# Nanobody design against an echinoidin-like protein

Target, an echinoidin-like protein from Asterias: MAWKNPSLSKILFVLIVSTSNKVNGRCQKEGACPADWSKWGNNCYHFVENGLYWAQAQQHCVDIGGVLTAPHSREEEDYLLAWTNAGQLWINCNDISSEGTWECKEGTTTVDYRRWGSLPDNNDGGDGEDCAGMLSQGWNDISCTRWQEKFVCKQPIPIVWV

Starting nanobody, numbered sequentially along the chain: EVQLVESGGGLVQPGGSLRLSCAASDYSISGYVMGWYRQAPGKGREFVAAINLNDLTNYADSVKGRFTISRDNSKNTVYLQMNSLRAEDTAVYYCAADRYRYDKFDYWGQGTQVTVSS

The two are predicted to dock like this:
């Protein structure tokens, strides 16, 4: 981890302020996001401007220490679209295992939030494998294999022991 | 209603080049996925190329490296530069637009003929 601690006052602040009942015997606090990751809410995000096919985007996020984003709320979607200024972003949702039955995951955790766009789902891919992109108007179903798209990787804000 | 008008088709020798244009009216193309399809006589309509909201592009394998899709939002126009043309590229070429569904195009032009023959 290439986290840089910008000042020794951070250590002194914790020792002065955090004086009571440490459950695990050490005080902990939020760390900084890795270099080139942006902090929002309880997470760090990394925008990948080069488009990849969905499976490659998912793997790329894993390779850099995160997961392909599956949004949990409208607020998270609005942040990501505004922050990236992208017209559309891959999200970690697909109906690969059962057409019409969408699974969204954050790593191994199921995400229940949905915001499909107003147009009907019209899966014309023949193989029944669709993935999701998000836009300001709502989500699109897109062939997982015929289109590249921009995406955002996500990881929890790290915990630092002091 | 969205109107798409293709131009730039014609007769060309093998190895030659053509540039197709698709002018849109009644709406801005900047919010759409724009695409080119083609249809040869007696065959189904075939995907050629598309450009999305983020200017990412997708090509059929048969045209990769020879065809380039681009757009100019200030002219509300999409282009298909076709180089190293072959006889099998002979077809009617259609411009298409899709608001946010990449696998279904809602709007289509009337087509422009491209003929590649010696």
């Amino acid at each position: 981890m290439a986290w840089k601690n910008p000042s020794l006052s951070k250590i002194l602040f914790v020792l002065i302020v955090s004086t009571s009942n440490k459950v695990n015997g050490r005080c902990q606090k939020e760390g900084a996001c890795p270099a080139d990751w942006s902090k929002w809410g309880n997470n760090c995000y990394h925008f990948v401007e080069n488009g990849l096919y969905w499976a490659q985007a998912q793997q790329h996020c894993v390779d850099i220490g995160g997961v392909l984003t599956a949004p949990h709320s409208r607020e998270e979607e609005d942040y990501l679209l505004a922050w990236t200024n992208a017209g559309q972003l891959w999200i970690n949702c697909n109906d690969i295992s059962s057409e019409g039955t969408w699974e969204c995951k954050e790593g191994t955790t199921t995400v229940d939030y949905r915001r499909w766009g107003s147009l009907p789902d019209n899966n014309d891919g023949g193989d029944g494998e669709d993935c999701a992109g998000m836009l300001s108007q709502g989500w699109n179903d897109i062939s997982c294999t015929r289109w590249q798209e921009k995406f955002v990787c996500k990881q929890p804000i790290p915990i630092v022991w002091v | 209603e969205v109107q798409l008008v293709e131009s730039g088709g014609g007769l060309v020798q093998p190895g030659g080049s053509l540039r197709l244009s698709c002018a849109a009216s009644d709406y801005s193309i900047s919010g759409y996925v724009m695409g080119w399809y083609r249809q040869a006589p007696g065959k189904g309509r075939e995907f050629v190329a598309a450009i999305n909201l983020n200017d990412l592009t997708n090509y059929a394998d048969s045209v990769k490296g020879r065809f380039t899709i681009s757009r100019d939002n200030s002219k509300n126009t999409v282009y298909l530069q076709m180089n190293s043309l072959r006889a099998e590229d002979t077809a009617v070429y259609y411009c298409a637009a899709d608001r946010y569904r990449y696998d279904k195009f809602d709007y289509w032009g009337q087509g422009t003929q491209v003929t590649v023959s010696s």

All structures and binding outcomes here come from computation, and none was measured.

## The CDR2 and CDR3 loops

The first variant combined Leu56→Tyr and Thr57→Phe in the binder's CDR2, and it ranked far lower than the starting sequence. Leu56 had packed against target Glu149, while Thr57 had no consistent partner. With both aromatic rings present, the nanobody could not be placed reliably. Crowding was plausible, but neither edit could be singled out.

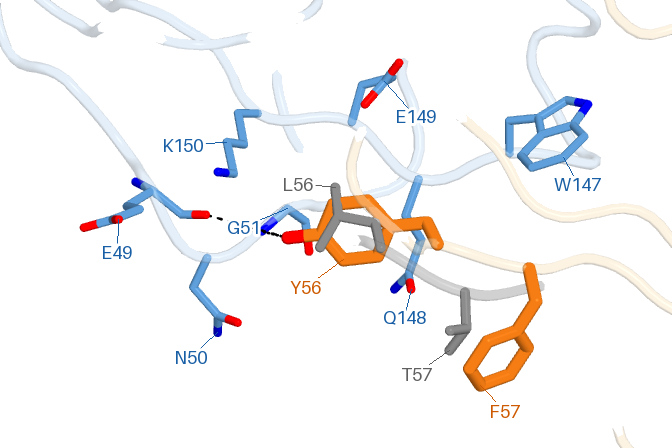
Leu56→Tyr and Thr57→Phe near target Trp147, Glu149 and Lys150, with old side chains in gray, new ones in orange and target residues in blue. Here and below, any dashes link polar atoms that lie close in one sampled model; the description keeps to bonds found in a majority of the models.

Arg101→Ser, in CDR3, left predicted affinity essentially unchanged. The arginine had only grazed target Leu119 and Pro120, and the serine just reached target Asp121. A long, positive side chain seemed dispensable here.

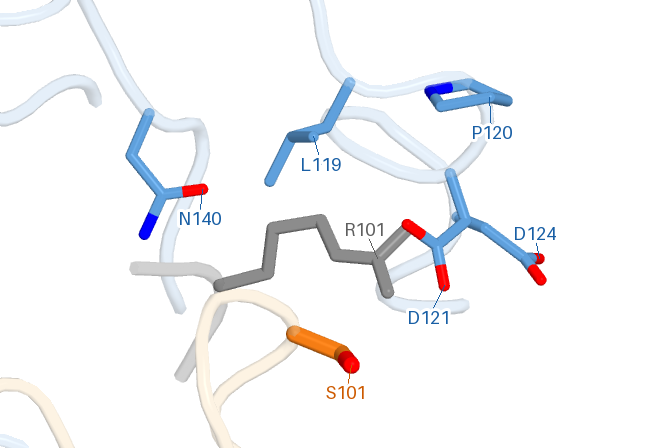
Arg101→Ser beside target Leu119, Pro120 and Asp121.

With Leu56→Glu in CDR2, the modelled interface deteriorated sharply. No dependable binding geometry emerged. The edit replaced a hydrophobic group lying against target Glu149 with another carboxylate, so charge repulsion was a possible contributor.

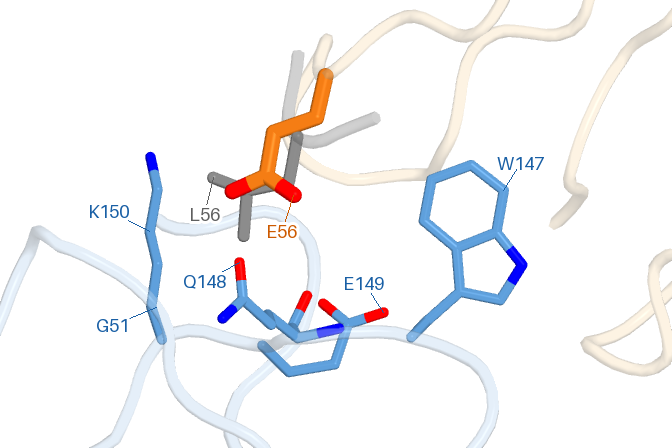
Leu56→Glu near target Glu149 and Lys150.

The CDR3 pair Tyr100→Thr and Tyr102→Leu scored about level with the parent sequence. Tyr100 had packed against target Leu119, Leu135 and Asn140, with a backbone hydrogen bond to Asn140; threonine kept only the Leu119 and Asn140 packing. Tyr102 had hydrogen-bonded to target Gln88 and Glu149 and lain against Gln88, Ile142 and Trp147; leucine retained just Trp147. The contacts did not explain why these losses cost so little.

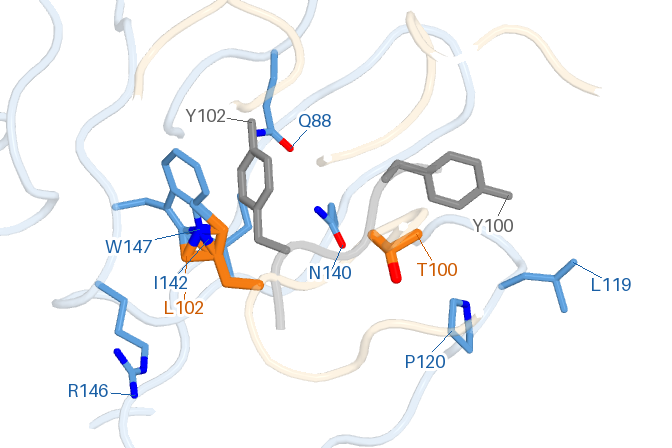
Tyr100→Thr and Tyr102→Leu among target Gln88, Leu119, Asn140, Ile142 and Trp147.

Asn52→Tyr, in CDR2, ranked far lower than the parent sequence. The asparagine had rested on target Trp147 and hydrogen-bonded to Glu149, whereas the variant's position was uncertain. A long phenol probably could not fit where a compact amide had served both partners.

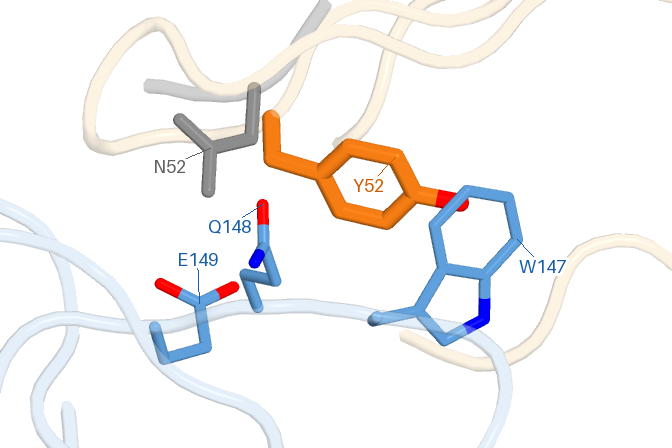
Asn52→Tyr beside target Trp147, Gln148 and Glu149.

Arg101→Leu made no appreciable difference to the ranking. Glancing contacts with target Leu119 and Pro120 gave way to equally faint ones with Asn140 and Asp141. Charged, polar and hydrophobic side chains had now performed alike, suggesting that this CDR3 position contributed little.

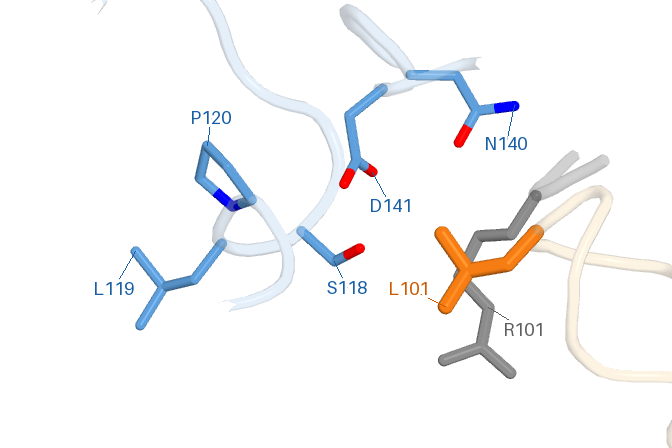
Arg101→Leu near target Leu119, Pro120, Asn140 and Asp141.

When Ala50→Phe in CDR2 was joined by Asp103→Lys in CDR3, predicted affinity decreased. Ala50 had packed on target Trp147, and Asp103 had sat near the similarly charged target Asp124. Reversing that charge might have relieved repulsion, while a ring in place of alanine's methyl might have crowded Trp147. The complex was too uncertain to separate these possibilities.

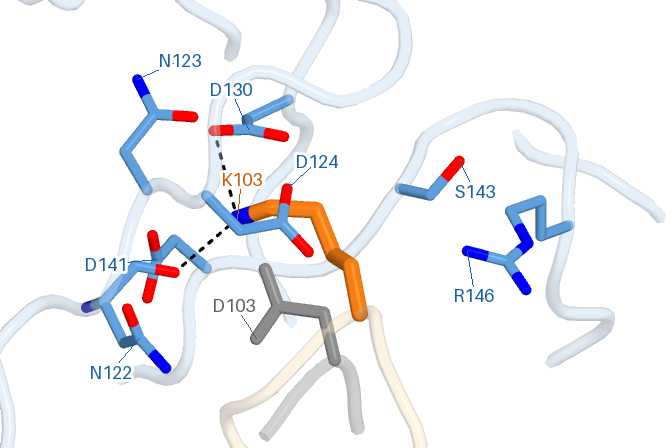
Asp103→Lys near target Asp124, Asp141 and Arg146.

The CDR2 variant with Asn54→Glu and Leu56→Asn scored far below the parent sequence. Asn54 had hydrogen-bonded to the backbone of target Gly87 and Gln88 and to Glu149, and had packed against Lys150. The variant found no convincing placement. Unlike an amide, a charged glutamate side chain cannot donate hydrogen bonds, though losing Leu56's packing on Glu149 may also have mattered.

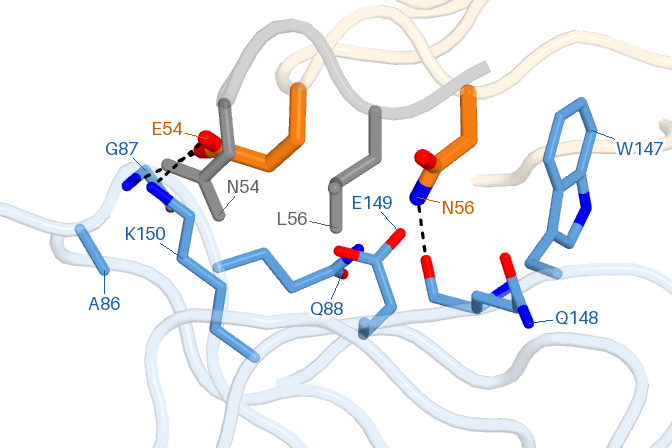
Asn54→Glu and Leu56→Asn near target Gly87, Gln88, Glu149 and Lys150.

Asn54→Ser in CDR2, together with Tyr102→Phe in CDR3, brought a large decrease in predicted affinity. Both original residues had hydrogen-bonded to target Gln88 and Glu149, and the new complex could not be modelled with confidence. Serine is shorter than asparagine, and phenylalanine lacks tyrosine's hydroxyl. The earlier tolerance of Leu102 cast suspicion on the serine, without isolating it.

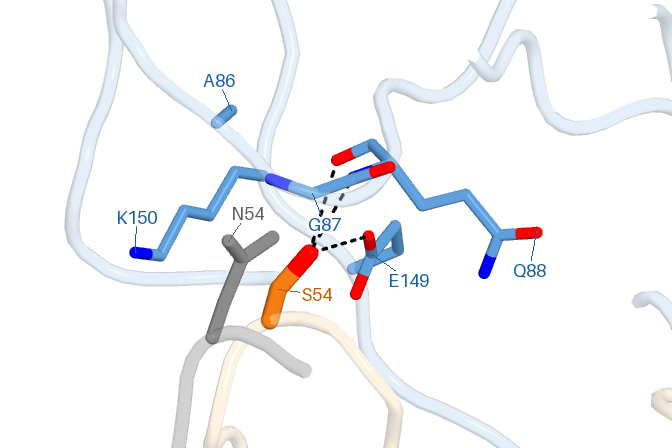
Asn54→Ser beside target Gly87, Gln88 and Glu149.

## Position 51 and the surface around target Trp147

Ile51→Asp, in CDR2, ranked about the same as the parent sequence. Isoleucine had brushed target Trp147, and aspartate made no lasting contact with the target. Elsewhere, binder Asn52 gained a hydrogen bond to the target Gln148 backbone, Tyr102 packed against Glu149, and Asp103 hydrogen-bonded to Trp147. These additions brought no net benefit.

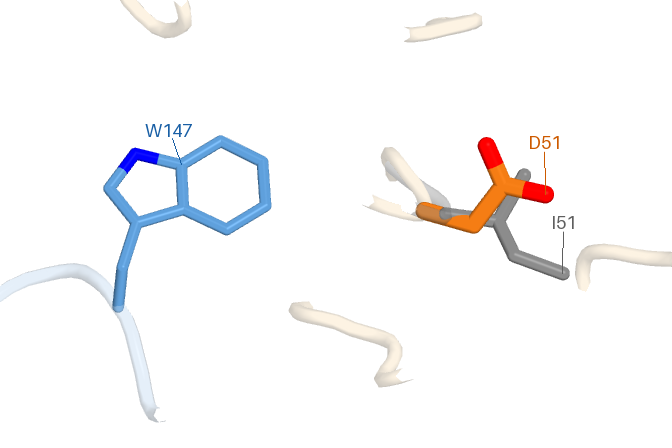
Ile51→Asp near target Trp147.

With Ile51→Trp, the modelled interface improved greatly, and this variant became the parent sequence. The tryptophan itself had no persistent target contact. However, binder framework residue Phe47 now packed against target Arg146, and binder Asn52 and Asn58 hydrogen-bonded to the Gln148 backbone.

The effect was presumably indirect, with the bulky ring altering how CDR2 sat. The Asn52 bond had also appeared with Asp51, so it was unlikely to explain the gain alone.

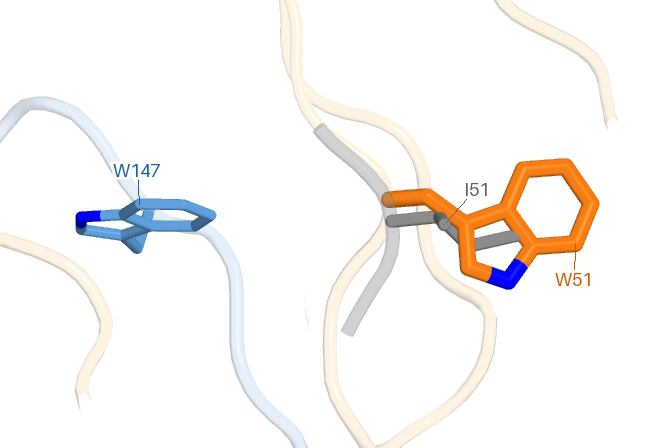
Ile51→Trp near target Trp147.

## CDR2 and its neighbouring loops

On the Trp51 background, Leu56→Trp ranked far lower. Leucine's packing against target Glu149 gave way to a poorly defined complex. Since the acidic glutamate and the large indole had each fared badly alone, this CDR2 position appeared to suit a medium-sized aliphatic side chain.

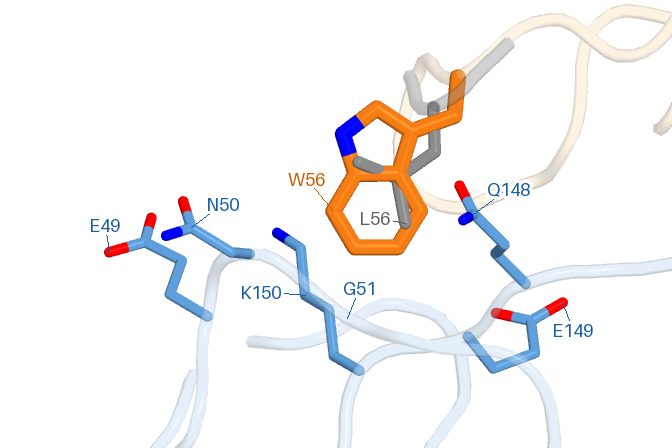
Leu56→Trp near target Gln148, Glu149 and Lys150.

Leu56→Phe with Asn58→Asp, both in CDR2, scored below the parent sequence. Phe56 extended the packing from target Glu149 to Asn50, Gly51, Gln148 and Lys150. Asp58 stayed against target Trp147 and gained packing and a salt bridge with Arg146, but lost the Gln148 backbone bond.

Binder Asn52 also lost its Gln148 bond, and binder Asp103 lost its links to the target Ser143 backbone and Arg146. The new contacts apparently came at the expense of a better network, perhaps because the aspartates competed for Arg146.

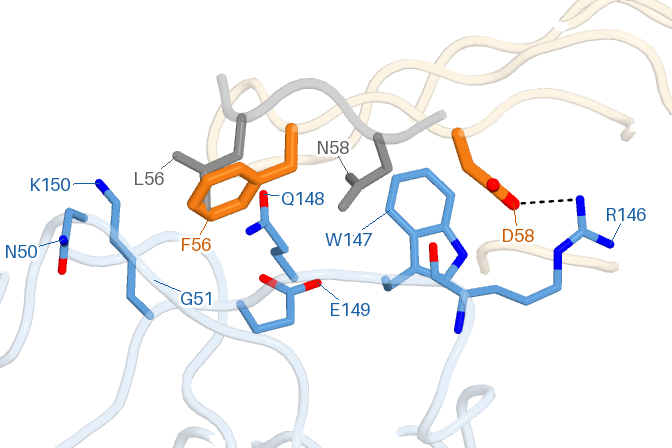
Leu56→Phe and Asn58→Asp along target Arg146, Trp147, Gln148 and Glu149.

Predicted affinity decreased steeply with Leu53→Tyr in CDR2 and Tyr100→Phe in CDR3. Tyr53 kept the leucine's packing on target Gly87 and also reached Leu135. Phe100 lost Leu135 while keeping target Gln137 and the backbone bond to Asn140, and binder Asn52 came away from target Trp147. The larger residue at 53 may have shifted both loops, but the edits were not tested separately.

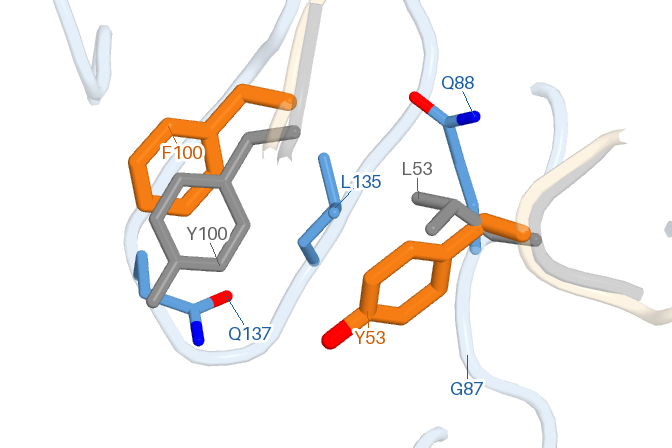
Leu53→Tyr and Tyr100→Phe near target Gly87, Leu135 and Gln137.

Val33→Thr in CDR1, paired with Asn58→Asp in CDR2, ranked far lower than the parent sequence. Both original residues had packed on target Trp147, with Asn58 also bonding to the Gln148 backbone. No trustworthy arrangement was obtained. Putting a hydroxyl and a charge beside the indole may have been unfavorable, although Asp58 was never tried alone.

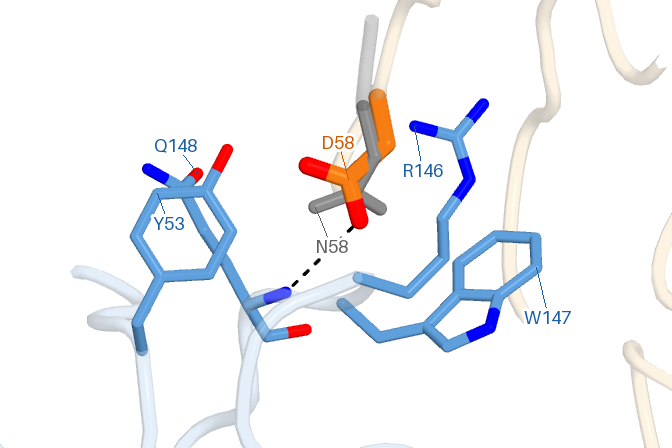
Asn58→Asp beside target Arg146, Trp147 and Gln148.

## CDR3 and the sides of the interface

Lys104→Leu, in CDR3, scored below the parent sequence. Lysine had lain against target Asp124 and formed a salt bridge with Asp141. Leucine engaged neither, and binder Asp103 lost its packing on target Trp147. This acidic patch seemed to call for a positive charge.

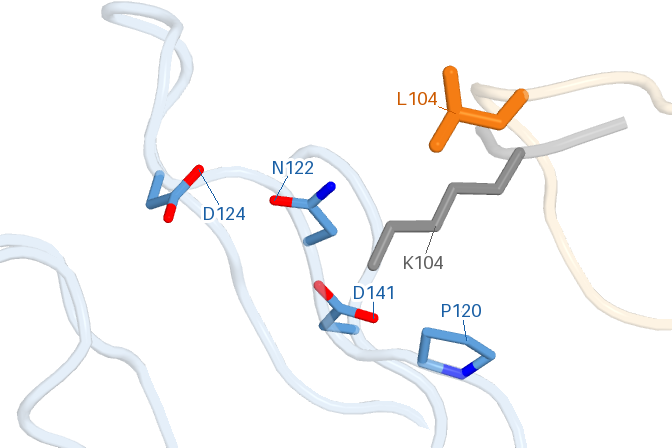
Lys104→Leu near target Asp124 and Asp141.

The variant carrying Tyr59→Phe in CDR2 and Tyr100→Trp in CDR3 scored far above the parent sequence and replaced it. Tyr59 had made only fleeting contact with target Tyr53, and Phe59 had no regular partner. Trp100 kept the packing on target Leu135 and Gln137 and the backbone bond to Asn140, while adding packing on Gly117, Ser118 and Asn140.

The indole's wider coverage offered a plausible explanation. Still, Trp51 had shown that a residue could matter without direct contact, so Phe59 could not be discounted.

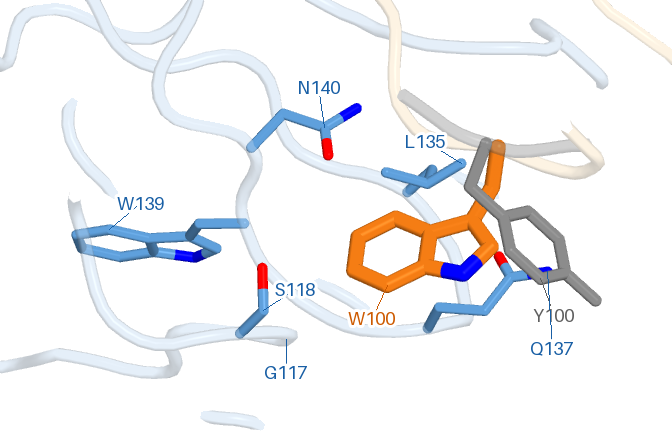
Tyr100→Trp among target Gly117, Ser118, Leu135, Gln137 and Asn140.

Asn54→Tyr, in CDR2, made the modelled interface deteriorate severely. The asparagine had linked the backbone of target Gly87 and Gln88 to Glu149 while resting against Lys150, and without it the binding geometry was unresolved. As with the glutamate and serine variants, the likely problem was that the replacement could not reproduce the amide's reach and hydrogen bonding.

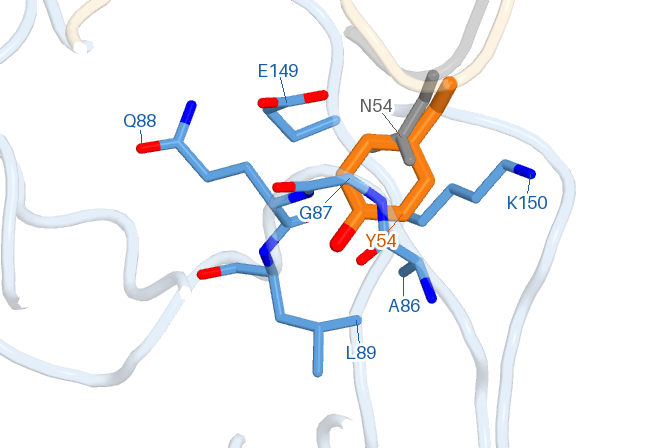
Asn54→Tyr, laid onto the earlier design's pose, near target Gly87, Gln88, Glu149 and Lys150.

## What the predictions favor for this target

The best design carried Ile51→Trp, Tyr59→Phe and Tyr100→Trp. It ranked far higher than the starting nanobody, and its interface was modelled with confidence.

Final sequence: EVQLVESGGGLVQPGGSLRLSCAASDYSISGYVMGWYRQAPGKGREFVAAWNLNDLTNFADSVKGRFTISRDNSKNTVYLQMNSLRAEDTAVYYCAADRWRYDKFDYWGQGTQVTVSS

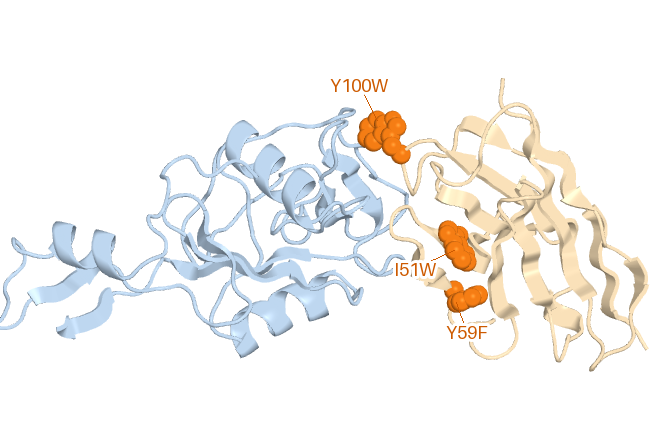
The whole final complex, with the target in pale blue, the binder in pale orange and the side chains that differ from the start as orange spheres.

The predictions favored a binder built around target Trp147 and Glu149. The small hydrophobic side chains of binder Val33 and Ala50 packed on Trp147, while Leu56 lay against Glu149. Compact amides at binder positions 52, 54 and 58 supplied hydrogen bonds to Glu149 and the backbone of target Gly87, Gln88 and Gln148. Binder Leu53 and Phe47 flanked this region at target Gly87 and Arg146.

In CDR3, the favored design spread a broad aromatic ring at position 100 over target Leu135, Gln137 and Asn140. It also matched charges, with binder Asp103 meeting target Arg146 and binder Lys104 meeting target Asp121 and Asp141. Tryptophan was preferred at binder position 51, apparently for its effect on neighbouring residues. Position 101 was permissive, and Tyr102, though well connected, was replaceable in one paired variant.

The predictions argued against aromatic rings at binder positions 52, 54 and 56, an acid at 56, and removing the charge at 104. Variants with Asp58, Phe50 or Tyr53 also ranked lower, though each carried another edit that may have been responsible.